User: A methionine sits among leucines and aromatic residues on a helical stretch of my target, a DUF6624 domain-containing protein from Shewanella algae. I have a 64-residue minibinder designed against that surface.

Target sequence: MGQAPKELLDKLAATDHENTQKLKSMLNKRNWFAKSEIGEDGIDAAFLIIQHSPDIEFQEKMLPLLKQSFLNGDGITGQKVALLADRVHLSKGQKQIYGTQADVISGNVIFKPILDAETVDKRRAEMKLPPLDFYKKLLEEMYGIKDHPEIDLN

Starting binder: MRFSIKELFELVKELLKIVVALENSAEDKEENQKIIEFYKKLAERLQDFIIDQATKEYFKKKNE

Predicted structure:
């Protein structure tokens, strides 16, 4: 039990690093991919490499390009951009922009600090995210804290 | 066969139960921390996928 997860964790980290280097090579001074170039599945795969990359500076550099791709309707969802943006901000000791990151503490969903929390739902709407209260309910369902039968995802 | 979003929720819950059990264990804490890290990372990646799919479904139903 104790050695297999450690080996998998090490292999995962090596894979994330290797994929980061391959993606950087594929980008080769271009900004980002168009959906017409690599398809929606290709866009999703390239984004996952960025999302899982250990290279925070690379993630931060790519954020404005990914946001523009979302705004252009070119394969990236607002949820993907918002999640990456919040994680990059938190990794730098900054407050999150969209409220995508939360802790579960003693049976409660507690959002990590949110920049200008009173306007977060406006920023979420600009990225085509549900309101924060819906997201909190989704997390409560996922963690088995509270059932929300009004959330029908089947 | 595809997994439903509810089935993926159950998988995340099971992964997090493993994390809680390890956190409460009296066994080797250093080894447990590495195992906890692995299961937390796996759960996080699955959660990211679920939330993206749930967001798509939210707006699909709102537009219907």
């Amino acid at each position: 039990m104790g050695q297999a997860p450690k080996e998998l964790l090490d292999k995962l980290a090596a894979t994330d690093h290797e994929n980061t280097q391959k993606l950087k090579s594929m980008l080769n001074k271009r900004n980002w991919f168009a959906k017409s170039e690599i398809g929606e599945d290709g866009i999703d795969a390239a984004f996952l490499i960025i999302q899982h990359s250990p290279d925070i500076e690379f993630q931060e550099k790519m954020l404005p390009l990914l946001k523009q791709s979302f705004l252009n309707g070119d394969g990236i969802t607002g949820q993907k951009v918002a999640l990456l943006a919040d994680r990059v901000h938190l990794s730098k000791g900054q407050k999150q922009i969209y409220g995508t990151q939360a802790d579960v503490i003693s049976g409660n969903v507690i959002f990590k600090p949110i920049l200008d929390a009173e306007t977060v739902d406006k920023r979420r709407a600009e990225m085509k995210l549900p309101p924060l209260d819906f997201y909190k309910k989704l997390l409560e369902e996922m963690y088995g804290i509270k059932d929300h039968p009004e959330i029908d995802l089947n | 066969m595809r997994f439903s979003i509810k089935e993926l929720f159950e998988l995340v819950k099971e992964l997090l139960k493993i994390v809680v059990a390890l956190e409460n264990s009296a066994e080797d804490k250093e080894e447990n921390q590495k195992i906890i890290e692995f299961y937390k990372k796996l759960a996080e990646r699955l959660q990211d996928f679920i939330i993206d799919q749930a967001t798509k479904e939210y707006f699909k139903k709102k537009n219907e």

How do they fit together?

Advisor: All structures and effects here come from a structure prediction model, so real binding may differ. The binder's first helix lies against that methionine, target Met142. Its second runs from target Pro5 and Leu9, past a polar stretch around His52 and Arg87, to Pro130 and Phe134. Each variant is compared with the template, the best design so far.

User: What happens with binder Leu16 to Ala and Arg45 to Glu?

Advisor: Leu16 rests on target Tyr143, while Arg45 touches target Leu12 and His52 and forms a salt bridge with Asp16. The pair is expected to leave affinity about the same, so the template stays. Ala16 has no steady contact, and Glu45 hydrogen bonds to target His52. Binder Lys34 gains a salt bridge to target Asp10, which may offset the lost one.

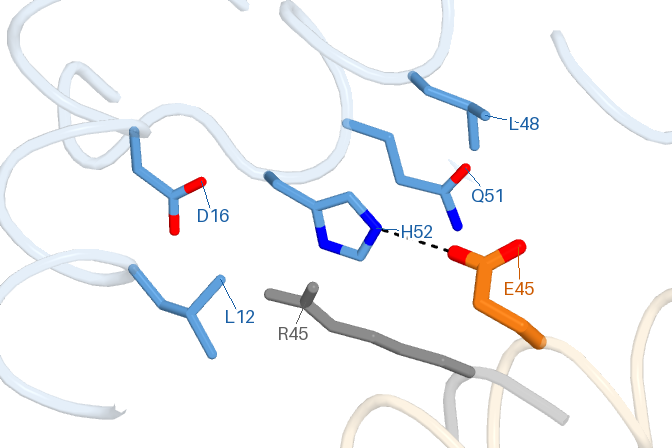
Arg45 to Glu near target Leu12, Asp16 and His52, with the old side chain gray, the new one orange and target residues blue. Throughout, dashed lines are the polar contacts of just the one model drawn; only those that persist from model to model count as bonds in the text.

User: And Lys34 to Leu with Phe38 to Ile?

Advisor: Lys34 lies against target Lys6, and Phe38 against target Pro5 and Leu8. Predicted affinity hardly moves, and neither substitution is kept. Both new side chains reach target Pro5 and Leu9, but binder Gln47 loses its hydrogen bond to target Tyr143, so gains and losses may cancel.

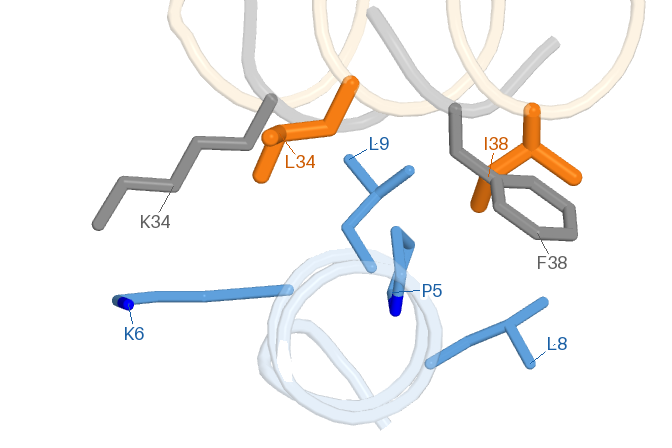
Lys34 to Leu and Phe38 to Ile beside target Pro5, Lys6, Leu8 and Leu9.

User: What about Lys6 to Arg with Glu57 to Asp?

Advisor: Binder Lys6 only grazes target Asn154, and Glu57 only grazes target Leu153. No real change in affinity is expected, so the template stands. Arg6 makes a backbone-to-backbone hydrogen bond with target Leu153, which needs no particular side chain, and the shorter Asp57 has no lasting contact.

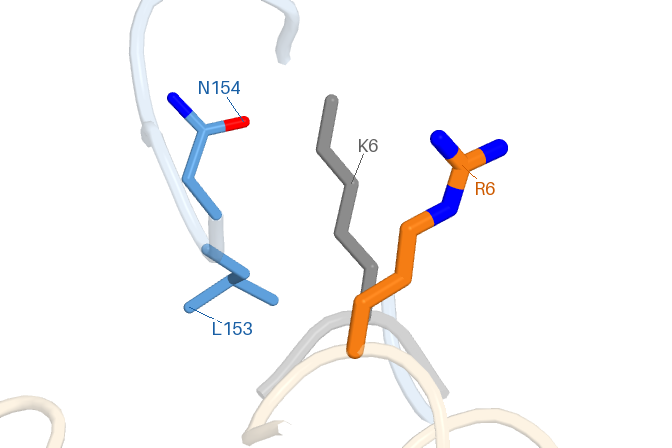
Lys6 to Arg near target Leu153 and Asn154.

User: How do Ile35 to Ala and Glu44 to Gln fare?

Advisor: Ile35 touches target Gly2 and Pro5, and Glu44 forms a salt bridge with target Arg87. This variant is expected to enhance affinity and becomes the template. Ala35 still meets Pro5, and Gln44 lies against Arg87 without the charge pairing. Binder Tyr39 now reaches target Pro5, and Arg45 hydrogen bonds to target His52. The smaller alanine may let the helix settle better, though neither substitution is tested alone.

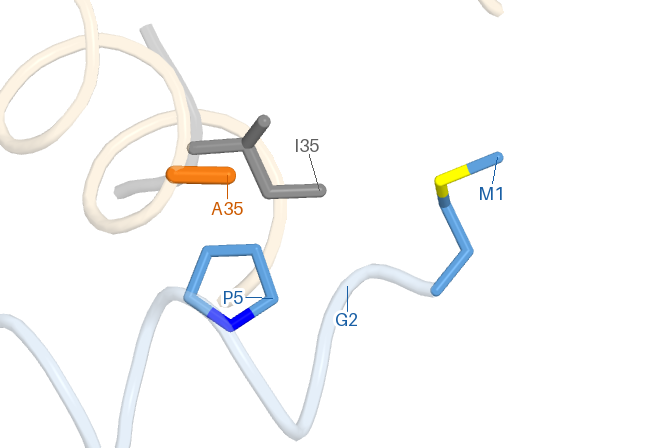
Ile35 to Ala beside target Met1, Gly2 and Pro5.

User: What does Gln47 to Phe do?

Advisor: Gln47 rests on target Met142 and hydrogen bonds to Tyr143. The substitution is expected to reduce affinity and is dropped. Phe47 touches target Leu139 and Met142, but the binder shifts, and its Phe9 and Val12 lose contacts along that same target helix. The ring cannot make the hydrogen bond, and its bulk probably displaces its neighbors.

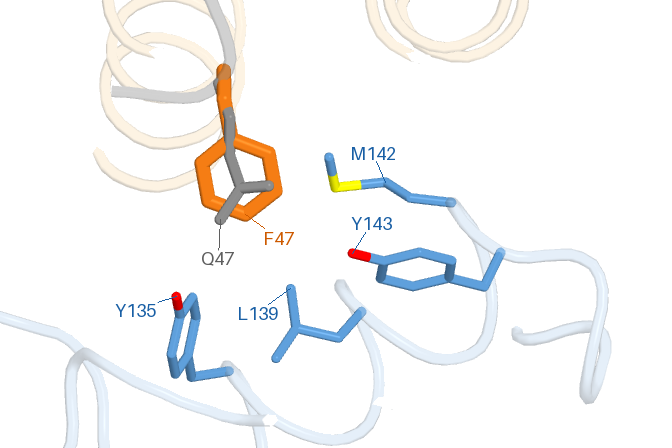
Gln47 to Phe among target Tyr135, Leu139, Met142 and Tyr143.

User: And Lys61 to Gly?

Advisor: Lys61 forms a salt bridge with target Asp152. Affinity is predicted to stay much as it is, and the template keeps lysine. Glycine makes no steady contact, suggesting that this charge pair near the ends of both chains contributes little.

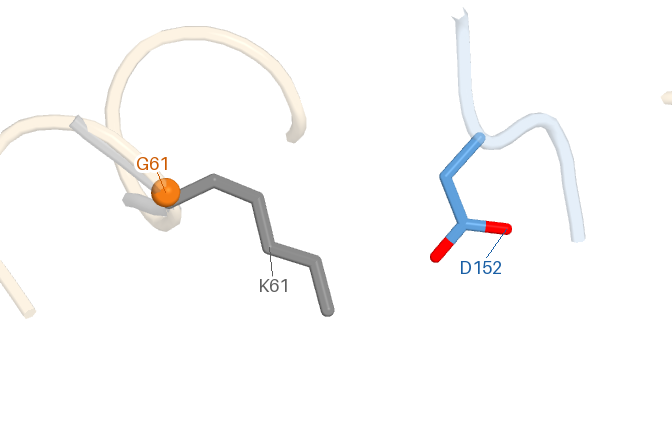
Lys61 to Gly beside target Asp152.

User: What about Glu37 to Tyr with Lys41 to Glu?

Advisor: Both original residues touch target Leu9, and Lys41 also covers Leu12. Together the substitutions are expected to reduce affinity, so they are set aside. Tyr37 finds no stable partner, and Glu41 only brushes target His52. Uncovering the leucines is a plausible cause, since lysine's long carbon chain can serve as a hydrophobic surface, but either substitution could be responsible.

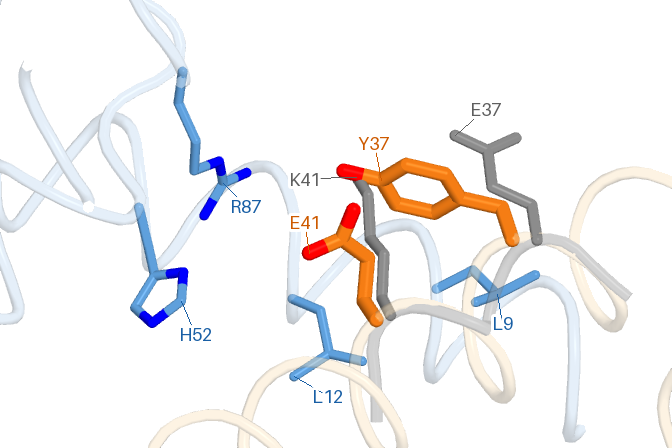
Glu37 to Tyr and Lys41 to Glu near target Leu9, Leu12 and His52.

User: How about Ala54 to Val and Glu57 to Pro?

Advisor: In the template, Ala54 touches target Leu138 and Leu153, and Glu57 also rests on Leu153. Reduced affinity is expected, and the template is unchanged. Val54 keeps only Leu138, while Pro57 loses steady contact. Asp57 is tolerated without such contact, so the likelier problem is proline disturbing the helix, as it lacks a backbone hydrogen bond donor. Valine, a modest helix former, may contribute too.

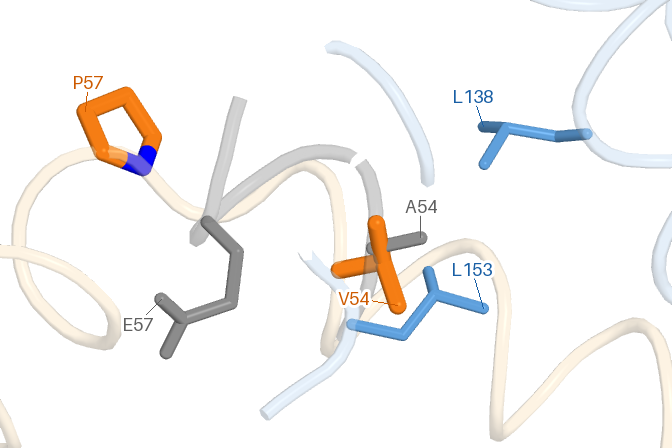
Ala54 to Val and Glu57 to Pro near target Leu138 and Leu153.

User: And Ser4 to Gln with Lys6 to Arg?

Advisor: Ser4, in a loop before the first helix, grazes target Asn154, and binder Lys6 by now forms a salt bridge with target Glu141. The combination is expected to enhance affinity, making it the new template. Gln4 lies against Asn154. Arg6 keeps the salt bridge, touches target Leu153 and hydrogen bonds to the backbone of His148 and Ile151. Arginine's several donors suit such a loop, but it brings no gain in the earlier variant with Asp57, so the benefit may depend on Gln4 or the changed template.

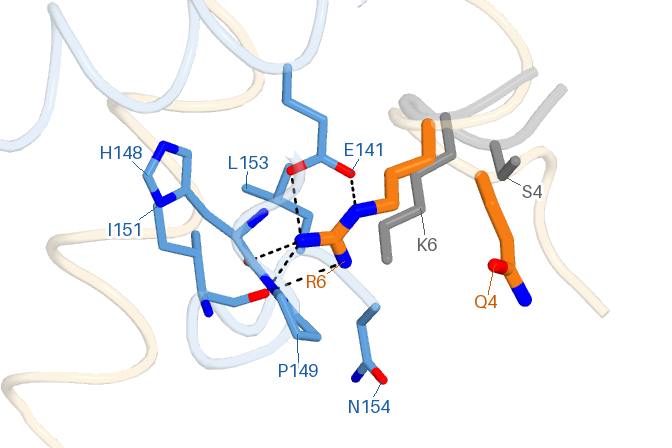
Ser4 to Gln and Lys6 to Arg near target Glu141, His148, Ile151, Leu153 and Asn154.

User: What happens with Ile50 to Leu and Ile51 to Arg?

Advisor: Both isoleucines touch target Met142, and Ile51 also meets Tyr135 and Leu138. This pair is expected to reduce affinity sharply and is discarded. Leu50 preserves its contact. Arg51 hydrogen bonds to target Tyr135 and the backbone of Thr100, but brings its positive charge close to target Arg87, and binder Arg6 loses its salt bridge. Placing a charge in a hydrophobic spot beside a like charge is the likeliest cost, although Leu50 cannot be excluded.

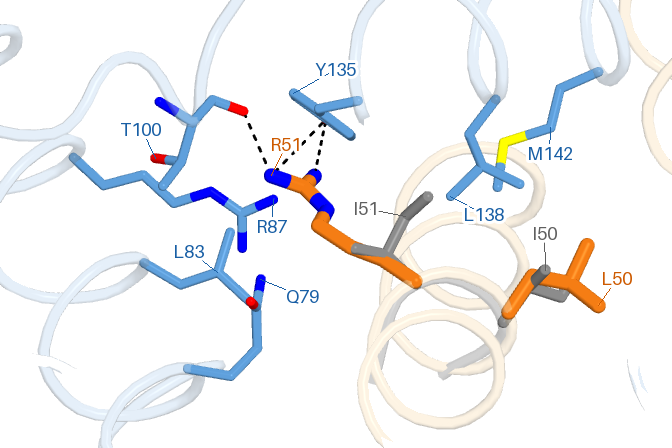
Ile50 to Leu and Ile51 to Arg among target Arg87, Thr100, Tyr135, Leu138 and Met142.

User: What does Val12 to Phe do?

Advisor: Val12 touches target Met142. Phenylalanine here is expected to enhance affinity, and it joins the template. The ring spans both Met142 and Tyr143, although binder Ile51 gives up its own contact with the methionine. Aromatic rings pair well with methionine sulfur and with other rings, which probably explains the gain from this single substitution.

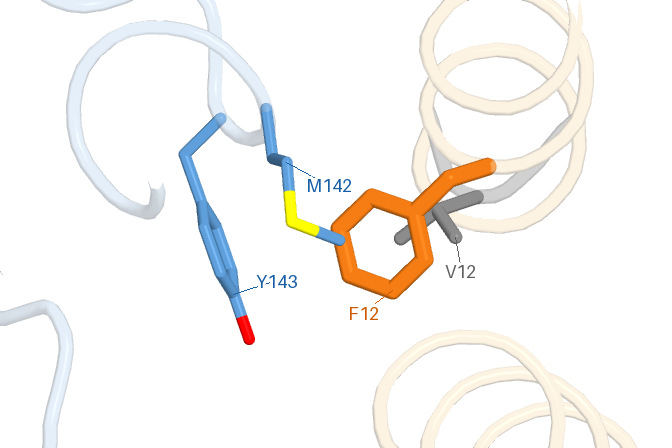
Val12 to Phe against target Met142 and Tyr143.

User: And Lys41 to Ile with Glu57 to Gln?

Advisor: Lys41 covers target Leu9 and Leu12, while Glu57 touches target Leu153 and Asn154. Expected affinity is essentially level, so neither is adopted. Ile41 retains Leu12, and Gln57 keeps both contacts while adding a hydrogen bond to the Asn154 backbone. Given the Glu41 variant, position 41 may need hydrophobic contact more than a positive charge.

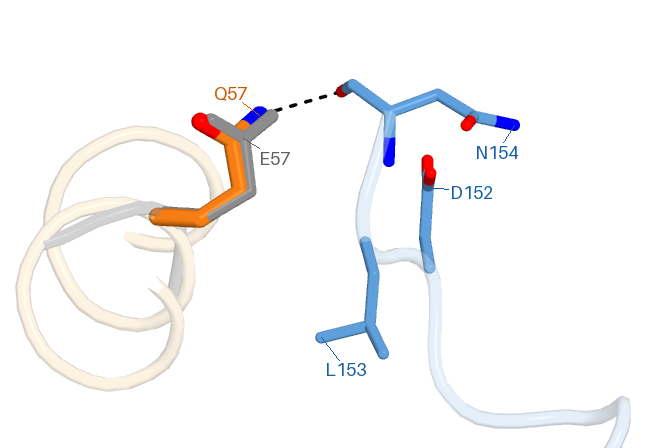
Glu57 to Gln beside target Asp152, Leu153 and Asn154.

User: What about Lys34 to Asp?

Advisor: Lys34 sits against target Lys6. Reversing the charge has little predicted effect on affinity, and lysine stays. Asp34 touches target Pro5, Lys6 and Leu9 without forming a salt bridge. With leucine also tolerated, this position seems undemanding.

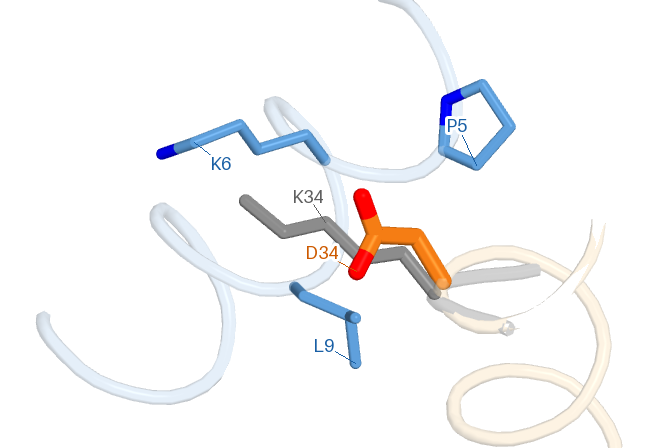
Lys34 to Asp beside target Pro5, Lys6 and Leu9.

User: How do Ile51 to Ala and Ala54 to Phe fare?

Advisor: Ile51 rests on target Tyr135 and Leu138, and Ala54 on Leu138. The variant is expected to reduce affinity and is not carried forward. Ala51 keeps only Tyr135, whereas Phe54 reaches target Pro130, Phe134, Leu138, Ile151 and Leu153. Binder Arg6 loses its hydrogen bonds to the target loop. Either a gap at position 51 or crowding by the ring could be the cause.

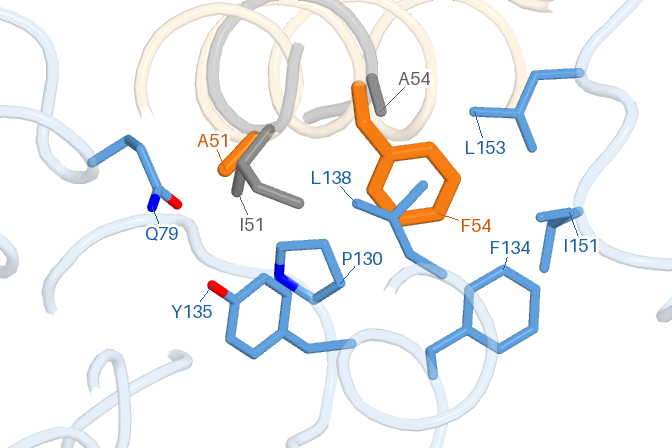
Ile51 to Ala and Ala54 to Phe among target Phe134, Tyr135, Leu138, Ile151 and Leu153.

User: And Ala54 to Phe alone?

Advisor: Here Ala54, on target Leu138, is replaced while Ile51 remains. Affinity is expected to hold about steady, and the template keeps alanine. Phe54 touches target Phe134, Leu138 and Ile151, but binder Ile5 loses target Leu153 and Arg6 loses its salt bridge, perhaps an even trade. Since the ring is tolerated, the previous decline points to Ile51 to Ala.

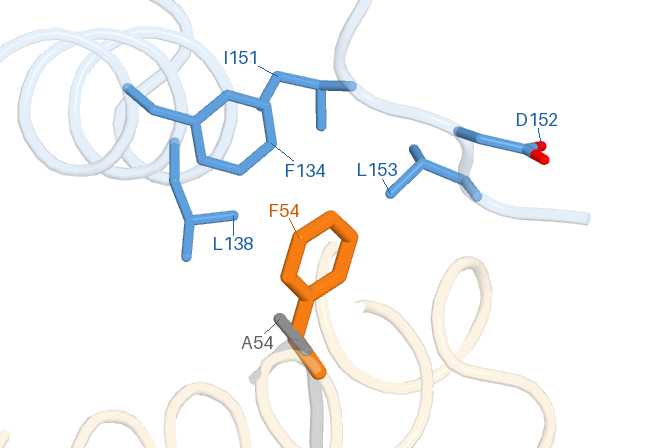
Ala54 to Phe near target Phe134, Leu138 and Ile151.

User: What about Lys13 to Glu with Arg45 to Pro?

Advisor: Lys13 touches target Met142. Arg45 lies on target Leu12, hydrogen bonds to His52 and pairs with Asp16. These substitutions are expected to reduce affinity greatly, and the template stands. Glu13 has no steady contact, Pro45 hardly reaches His52, and binder Arg6 loses its salt bridge. Because the Glu45 variant tolerates losing the Asp16 pairing, proline distorting the middle of the helix is a more plausible cause, though Glu13 may share responsibility.

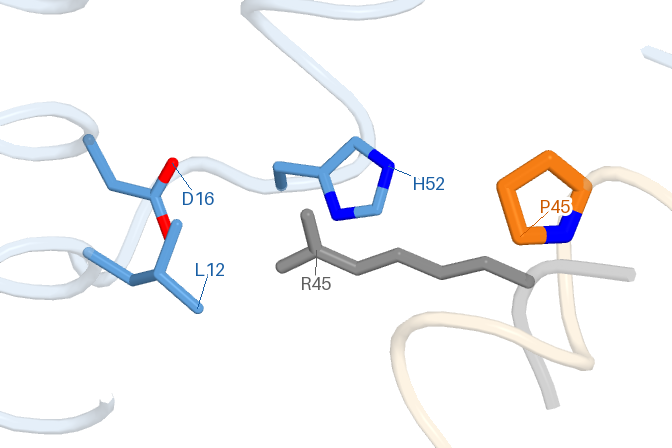
Arg45 to Pro near target Leu12, Asp16 and His52.

User: Which design comes out best, and what does this target want?

Advisor: The best carries Ser4 to Gln, Lys6 to Arg, Val12 to Phe, Ile35 to Ala and Glu44 to Gln. Together they are expected to enhance affinity greatly over the start, and the interface is predicted with confidence.

Final binder: MRFQIRELFELFKELLKIVVALENSAEDKEENQKAIEFYKKLAQRLQDFIIDQATKEYFKKKNE

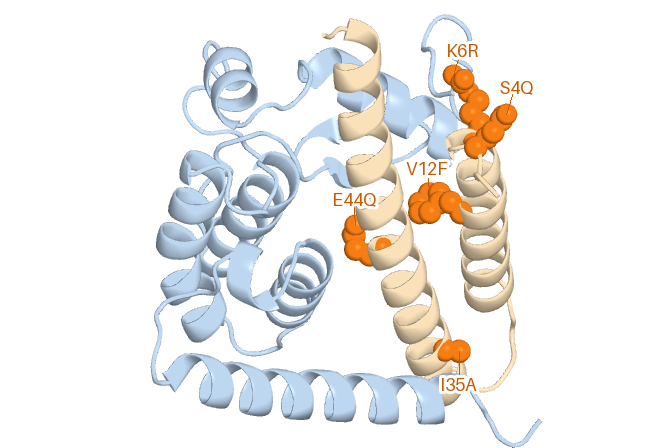
The final complex, with the target pale blue, the binder pale orange and side chains that differ from the start as orange spheres.

The predictions favor hydrophobic cover for target Leu138, Met142 and Tyr143, with an aromatic ring at binder position 12, isoleucine at 51 and Phe9 alongside. At binder position 47 they prefer a glutamine that hydrogen bonds to the tyrosine. They also favor Arg6 with Gln4 at the target's terminal loop, the small Ala35 together with the neutral Gln44, and a side chain at 41 that can cover target Leu12. Binder Asp48 and Asp52 pair with target Arg87 and Lys80 in the final model, though no variant tests them, while positions 34 and 61 appear flexible.

The predictions argue against a ring at binder position 47 and, less firmly because these substitutions come in pairs, against a tiny or positive residue at 51, glutamate at 41 and proline within the second helix.